Researcher: How does the starting design, a 64-residue minibinder, sit on its target, a TIGR03085 family metal-binding protein?

Target: MARSERRELCELMTTLGPDAPTLCEGWTAHHLAAHLHIRESDPLATVGVVMPFLKITDKRMHKLMTEMSFDDLVELVAKGPTGLSPFRIPVVDAKANSAEFFVHHEDLRRGGPYPVGPRVLPPQTDEILWNTAVGMAGFRLRKAKVGIILQRVRDGRVSDEQALVATGRTPVTVTGEPGELLLWLFGRESAAQVQLTGPANGLARVRSISLAI

Starting design: SSDVNYLAIVFQAVENPEDLEKFIQLILKRQGGKLPEMTKEMIESTLERLGPEARRRNGKYLKL

Structure prediction before any mutation:
């Protein structure tokens, strides 16, 4: 999963060029390439920082974009980091890279002015994305104060697979394919192809929560 | 927010208390012995998922 998403994202960066828009507000493909390189080169700087180091990361991105050509930067992203696992836990590194590259691949695919639908994904990729969405949803939705159910769509059909991911009053159901549910949880709400159903007051609460944080 | 999403994925991927502690120690080394509040929230969510043994081993880090 992670190697194919990395390859396809880098190929798309090359095809679209450095000025291509992304779903990340204010970021072009060039910003995204710089972000991915910094993330992989020094992931602990991003893991331990909430607010004070965001400006440092922005300065590092800008410096990198000024000092290195887009094509060279894309090649660095395509090769990935050299040396040992950054977290020294190979399973964690693989899962983190898979989700990170999936989401940013969609950020580039859907960043333009024309609608772009979900990709057809391998079944193993769908399972990884489903487990990631369910596993992180509790944290992402911890302040929602409304019940939330993730309802899985499988092969274009509503399945019998669902997860209660936030407790609260009469639950709102968020229905979609695993990748779309993950994009929604990552704050790409307007691009994610999900259906929200439930009581009107629950829907209003879910729509008012900020997933951009 | 990209940093928050990445951190959430990393913590979700931790499967046992020993690996959780290794990860917390790497963060502490980088952060000069302190944990940001959002990082503590993620640690607490992970302890809930991993169970009582993880809380016994790693619950002390929530008090930093």
């Amino acid at each position: 999963m992670a190697r194919s998403e990395r390859r396809e994202l880098c190929e798309l960066m090359t095809t679209l060029g450095p000025d291509a828009p992304t779903l990340c507000e204010g970021w072009t493909a060039h910003h995204l390439a710089a972000h991915l390189h910094i993330r992989e080169s020094d992931p602990l700087a991003t893991v331990g920082v909430v607010m004070p180091f965001l400006k440092i990361t922005d300065k590092r991105m800008h410096k990198l974009m000024t000092e290195m050509s887009f094509d060279d930067l894309v090649e660095l992203v395509a090769k990935g980091p050299t040396g040992l696992s950054p977290f020294r836990i190979p399973v964690v590194d693989a899962k983190a890279n898979s989700a990170e590259f999936f989401v940013h691949h969609e950020d580039l695919r859907r960043g333009g002015p024309y609608p772009v639908g979900p990709r057809v994904l391998p079944p193993q990729t769908d399972e990884i994305l489903w487990n990631t969405a369910v596993g992180m949803a509790g944290f992402r939705l911890r302040k929602a104060k409304v019940g939330i159910i993730l309802q899985r769509v499988r092969d274009g059909r509503v399945s019998d697979e669902q997860a209660l991911v936030a407790t609260g009053r009469t639950p709102v159901t968020v229905t979609g394919e695993p990748g779309e549910l993950l994009l929604w949880l990552f704050g790409r709400e307007s691009a994610a192809q999900v259906q929200l159903t439930g009581p009107a007051n629950g829907l209003a609460r879910v729509r008012s929560i900020s997933l951009a944080i | 927010s990209s940093d928050v999403n990445y951190l959430a994925i990393v913590f979700q991927a931790v499967e046992n208390p020993e690996d959780l502690e290794k990860f917390i120690q790497l963060i502490l080394k980088r952060q000069g012995g302190k944990l940001p509040e959002m990082t503590k929230e993620m640690i607490e969510s992970t302890l809930e998922r991993l169970g009582p043994e993880a809380r016994r081993r790693n619950g002390k880090y929530l008090k930093l």

Modeller: The structures and binding changes are all computed, not measured. The binder's first helix lies across target residues including R39, A96 and M136. Its second meets the target's L44, V47 and F87, and its third reaches target F139 and R142.

Researcher: With that as the parent sequence, what's the verdict on Y6->W + F23->Y + R30->W?

Modeller: Unfavourable, with much weaker predicted binding. In the parent, binder Y6 and F23 both touch target V47 and F87, while R30 pairs with target D42. The substitutions add bulk and remove that charge, but the mutant cannot be placed reliably, so the cause is uncertain.

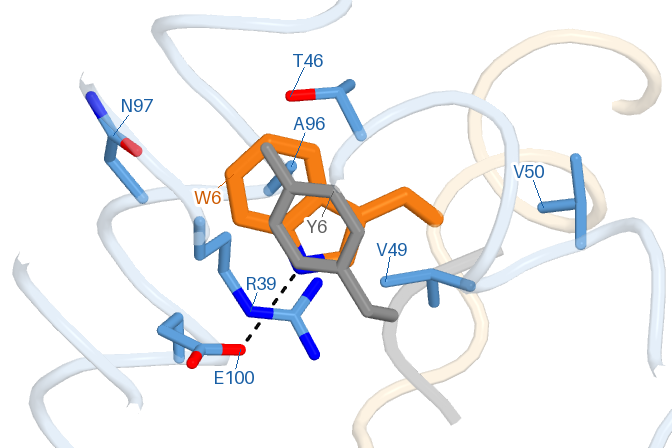
Y6->W near target R39, T46 and E100, with the old side chain gray, the new one orange and target residues blue. The close-ups each come from a single predicted structure, whose polar contacts are dashed; the discussion ignores those that don't recur across predictions.

Researcher: How would you characterise the impact of E15->W + Q31->A + E41->H on the bound state?

Modeller: It is predicted to be greatly destabilised. Binder E15 and E41 originally form salt bridges with target K95 and R142, and Q31 rests against target G48. Losing both acids may matter, though there is no dependable mutant structure to inspect.

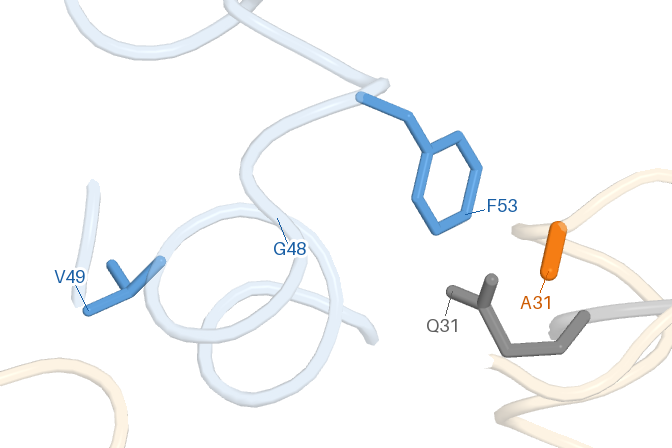
Q31->A beside target G48, V49 and F53.

Researcher: Does S2->E make the association less stable?

Modeller: No, the modelled association becomes more stable. Serine hydrogen-bonds to target H35, whereas glutamate reaches target C24, W27 and H104 and forms a salt bridge with R188. That pairing plausibly outweighs repulsion from nearby target D107. This mutant becomes the parent sequence.

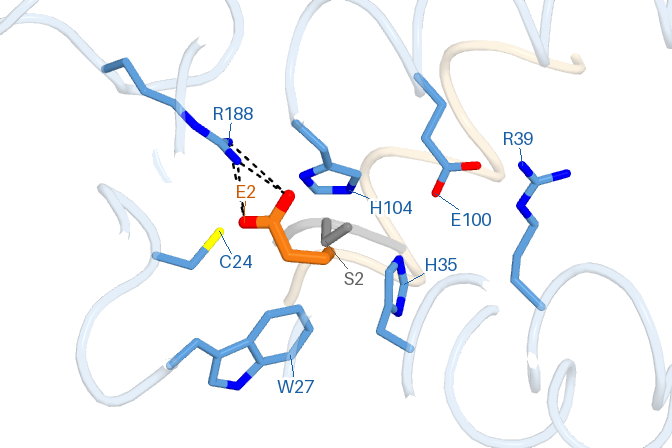
S2->E among target W27, H35, H104 and R188.

Researcher: Consider E2->S + P36->S. Does it raise, lower or preserve binding?

Modeller: Lowers it, in the prediction. Binder S2 holds target R188 through a backbone hydrogen bond, but the salt bridge is gone. Binder position 36 gives up target V50 and only grazes V49. Either loss could contribute.

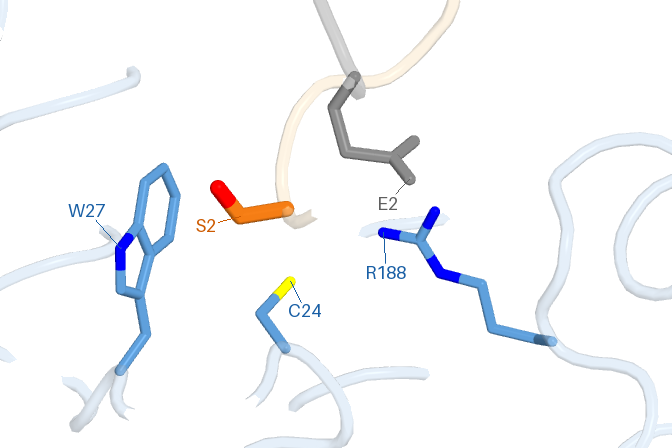
E2->S near target C24, W27 and R188, with the old binder overlaid on the new pose.

Researcher: What's the verdict on F23->M + S45->W?

Modeller: Favourable: predicted binding improves, and both are carried forward. Methionine keeps phenylalanine's contact with target F87. Tryptophan covers target G138, F139 and R142, where serine meets only F139. Either the flexible methionine or the broader ring could be helping.

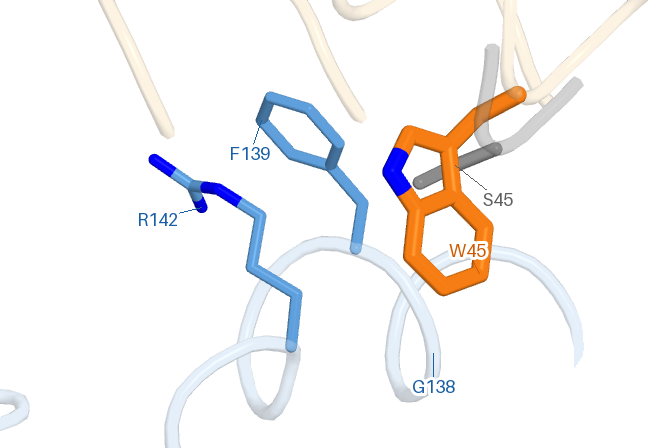
S45->W beside target G138, F139 and R142.

Researcher: How does Y6->I + D19->L affect the bound state?

Modeller: The modelled complex is destabilised. Isoleucine keeps target R39 and E100 but loses tyrosine's contacts with P43, T46, V47 and F87. Binder L19 adds target V92 alongside I89. The missing aromatic ring seems the likelier cause.

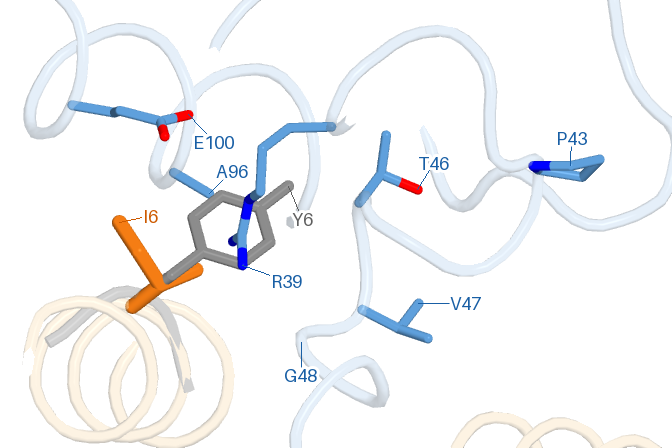
Y6->I among target R39, P43, V47 and E100.

Researcher: Does I9->A + W45->S make the association less stable?

Modeller: No, computed stability is about the same, so the parent sequence stays. Alanine retains target A96 while losing A99, T132 and F186, and serine retains only target F139. The larger side chains may be dispensable, or opposing effects may cancel.

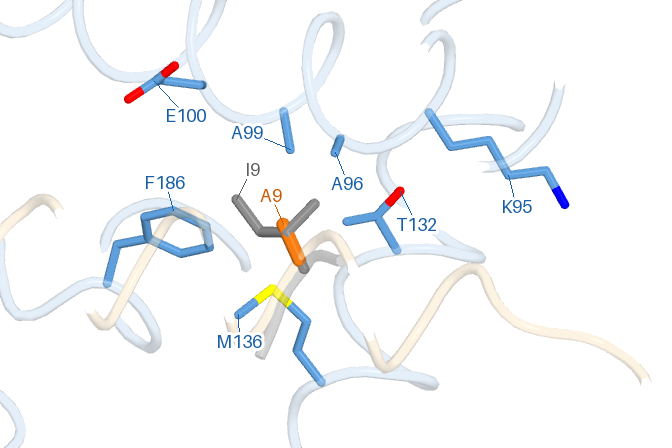
I9->A near target A96, A99, T132 and F186.

Researcher: Consider V14->E + D19->G. Does binding rise, fall or hold?

Modeller: It is predicted to fall sharply. In the parent, binder V14 brushes target V92, and D19 touches target I89. A charge beside valine could be costly, and glycine could loosen the second helix, but no trustworthy placement emerges to support either idea.

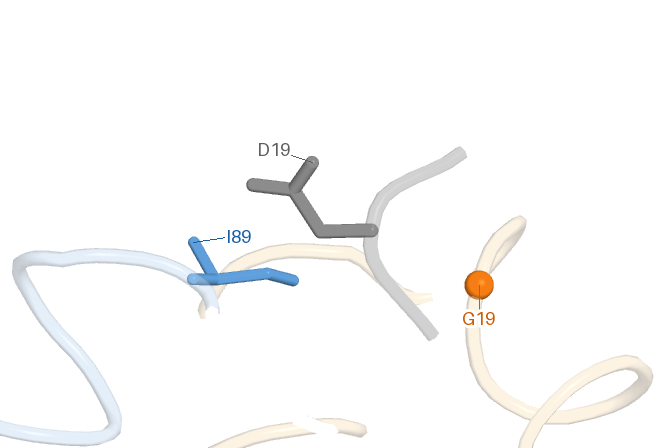
D19->G beside target I89.

Researcher: What's the verdict on V10->I + D19->E + Q31->F?

Modeller: Unfavourable, with weaker predicted binding. Binder Q31 hydrogen-bonds to the target backbone at L44 and A45, which phenylalanine cannot do, although it still meets target G48. Binder I10 keeps target F87 but loses V47, and E19 stays on target I89. The lost hydrogen bonds are one plausible explanation.

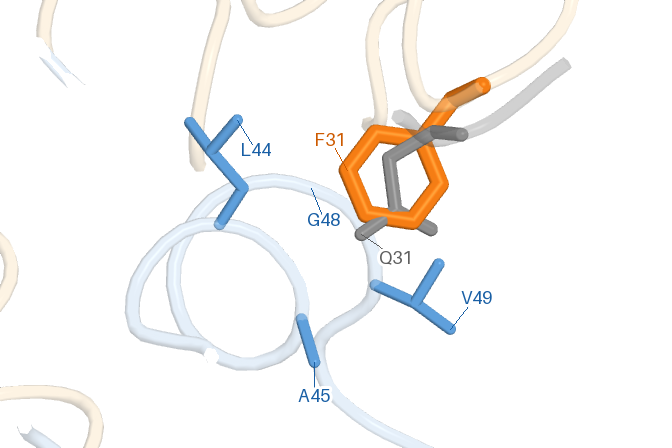
Q31->F near target L44, A45 and G48.

Researcher: How would you characterise the bound state with I9->A + V10->I + Q12->G?

Modeller: Stabilised, in the model, and all three enter the parent sequence. Binder position 10 exchanges target V47 for V92 and A96 while keeping F87. Alanine touches only target A96, and glycine skims target G135 and M136, where glutamine makes fuller contact. Since I10 also appears in the previous, weaker mutant, its value may depend on smaller neighbours letting the helix settle.

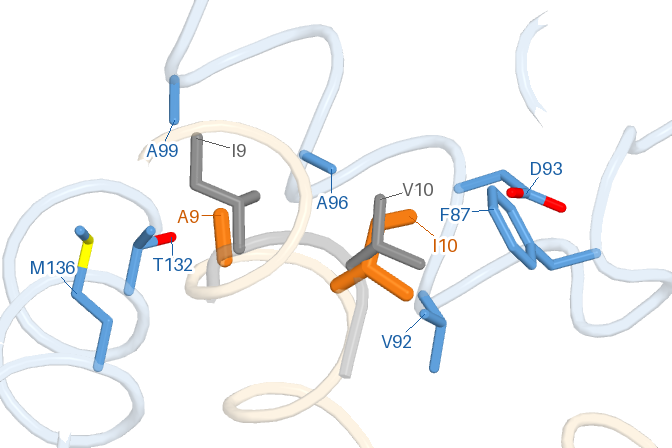
I9->A + V10->I near target F87, V92 and A96.

Researcher: Does N5->E + I10->M make the association less stable?

Modeller: Yes, it is expected to be less stable. Binder N5 hydrogen-bonds to target R140 and the backbone of F186. Glutamate gains a salt bridge to R140 but loses that backbone bond, while methionine loses target A96. The new charge pair apparently cannot compensate.

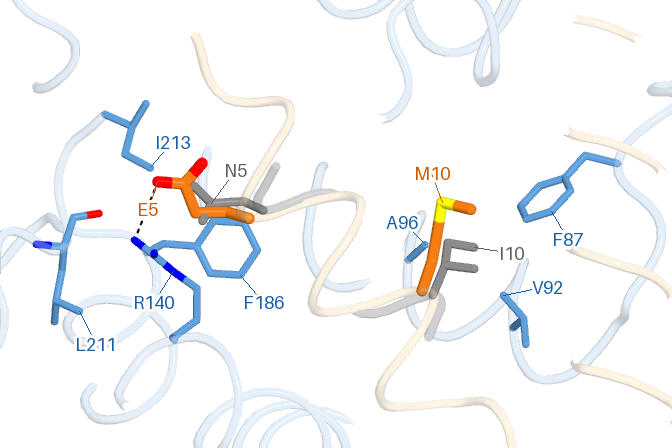
N5->E + I10->M near target F87, A96, R140 and F186.

Researcher: Consider T39->I + W45->A. Does it raise, lower or preserve binding?

Modeller: Raises it, by the prediction, and both are kept. Isoleucine gives up threonine's hydrogen bond to the backbone of target V47 but remains against that nonpolar residue. Alanine keeps target F139 while releasing G135 and G138. Binder V4 and A8 now reach F139 too, so removing the large ring may make room, though neither substitution is tested alone.

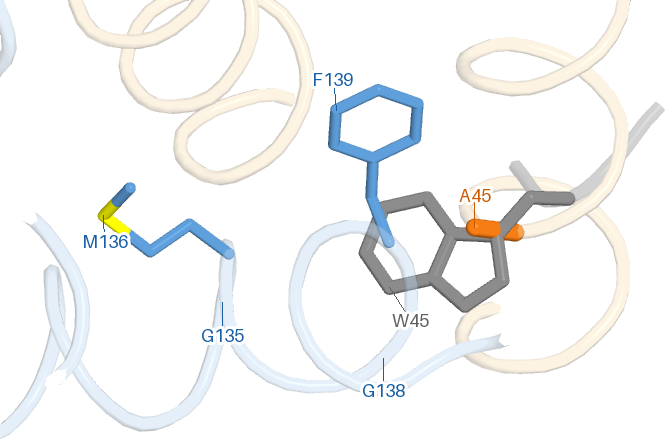
W45->A beside target G135, G138 and F139.

Researcher: What's the verdict on E2->S + G12->N + M23->F?

Modeller: Strongly unfavourable for predicted binding. Serine hydrogen-bonds to target H104 but forfeits the R188 salt bridge. Asparagine adds bulk against target G135 and M136, and phenylalanine keeps target F87 while losing methionine's contact with I89. All three could contribute.

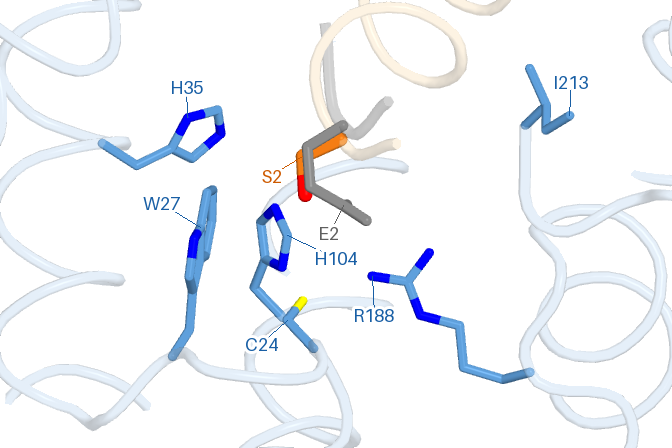
E2->S among target H35, H104 and R188.

Researcher: What does A9->I + G12->N do to the bound state?

Modeller: It greatly destabilises the modelled complex. Yet isoleucine extends beyond target A96 to A99, E100 and F186, and asparagine meets target G135 and M136 more fully than glycine. Meanwhile, binder N5 loses its bond to the target's F186 backbone, and binder V4 loses target V50 and F139. The added bulk may displace the helix.

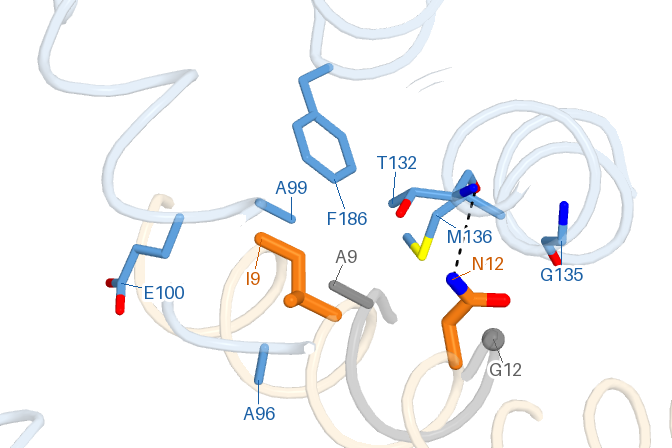
A9->I + G12->N near target A96, G135, M136 and F186.

Researcher: Does Y6->S + A45->L make the association less stable?

Modeller: Yes, predicted stability drops. Serine gains a hydrogen bond to target E100 but loses tyrosine's bond to R39 and its packing against P43 and F87. Leucine, like alanine, touches only target F139. This again suggests the tyrosine matters.

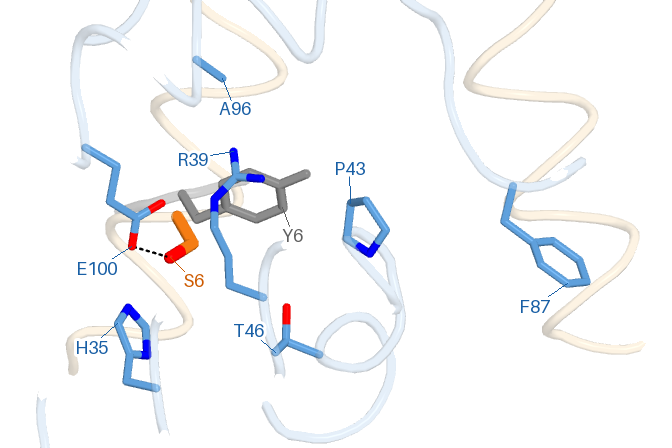
Y6->S among target R39, P43, F87 and E100.

Researcher: Consider M42->W. Does binding rise, fall or hold?

Modeller: Computed binding falls steeply. Both side chains touch target F139, but with tryptophan, binder V4 loses target V50 and F139 and meets R140 instead. The rigid ring probably disturbs packing that the flexible methionine accommodates.

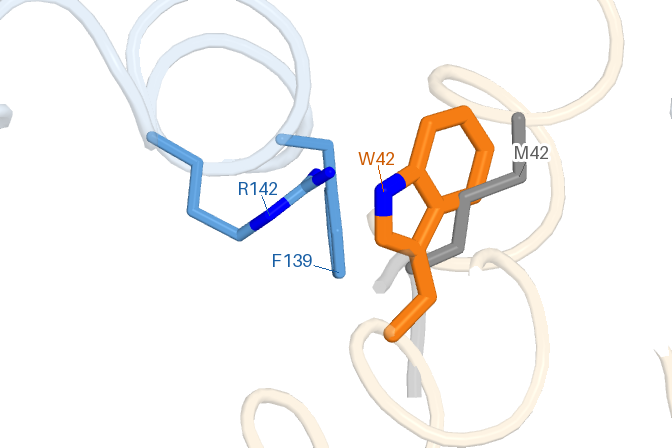
M42->W beside target F139 and R142.

Researcher: Which design ranks best overall?

Modeller: The one carrying S2->E + I9->A + V10->I + Q12->G + F23->M + T39->I + S45->A. It is predicted to bind far better than the start, with a confidently modelled interface.

Its sequence: SEDVNYLAAIFGAVENPEDLEKMIQLILKRQGGKLPEMIKEMIEATLERLGPEARRRNGKYLKL

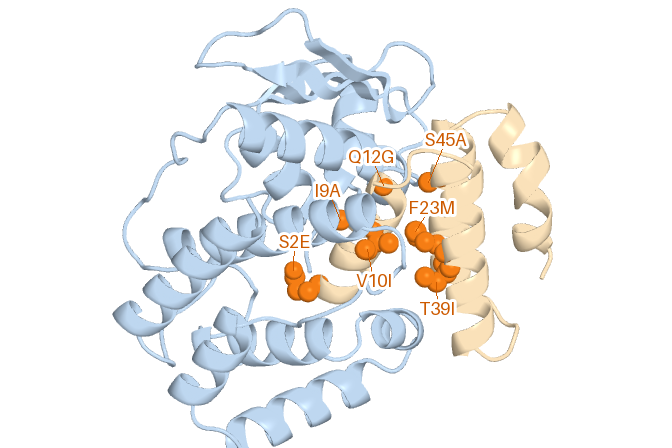
The final complex, with the target pale blue, the binder pale orange and side chains that differ from the start as orange spheres.

Researcher: What does this target want from a binder?

Modeller: On the binder's first helix, the predictions favour glutamate at 2 to pair with target R188, the only gain isolated by a single substitution. Grouped substitutions support asparagine at 5 for the target's F186 backbone, tyrosine at 6 for target R39, P43 and F87, and isoleucine at 10 flanked by small residues at 9 and 12.

Elsewhere, they favour modest nonpolar side chains: binder M23 against target F87 and I89, binder I39 against target V47, and binder M42 and A45 around target F139. The best design also keeps binder E15, R30 and E41 paired with target K95, D42 and R142, respectively.

They argue against tryptophan at binder position 42, enlarging 9 and 12 together, and, less certainly, removing those salt bridges or combining glutamate at 14 with glycine at 19. A larger side chain that touches more of this target can still weaken predicted binding, apparently by unseating its neighbours.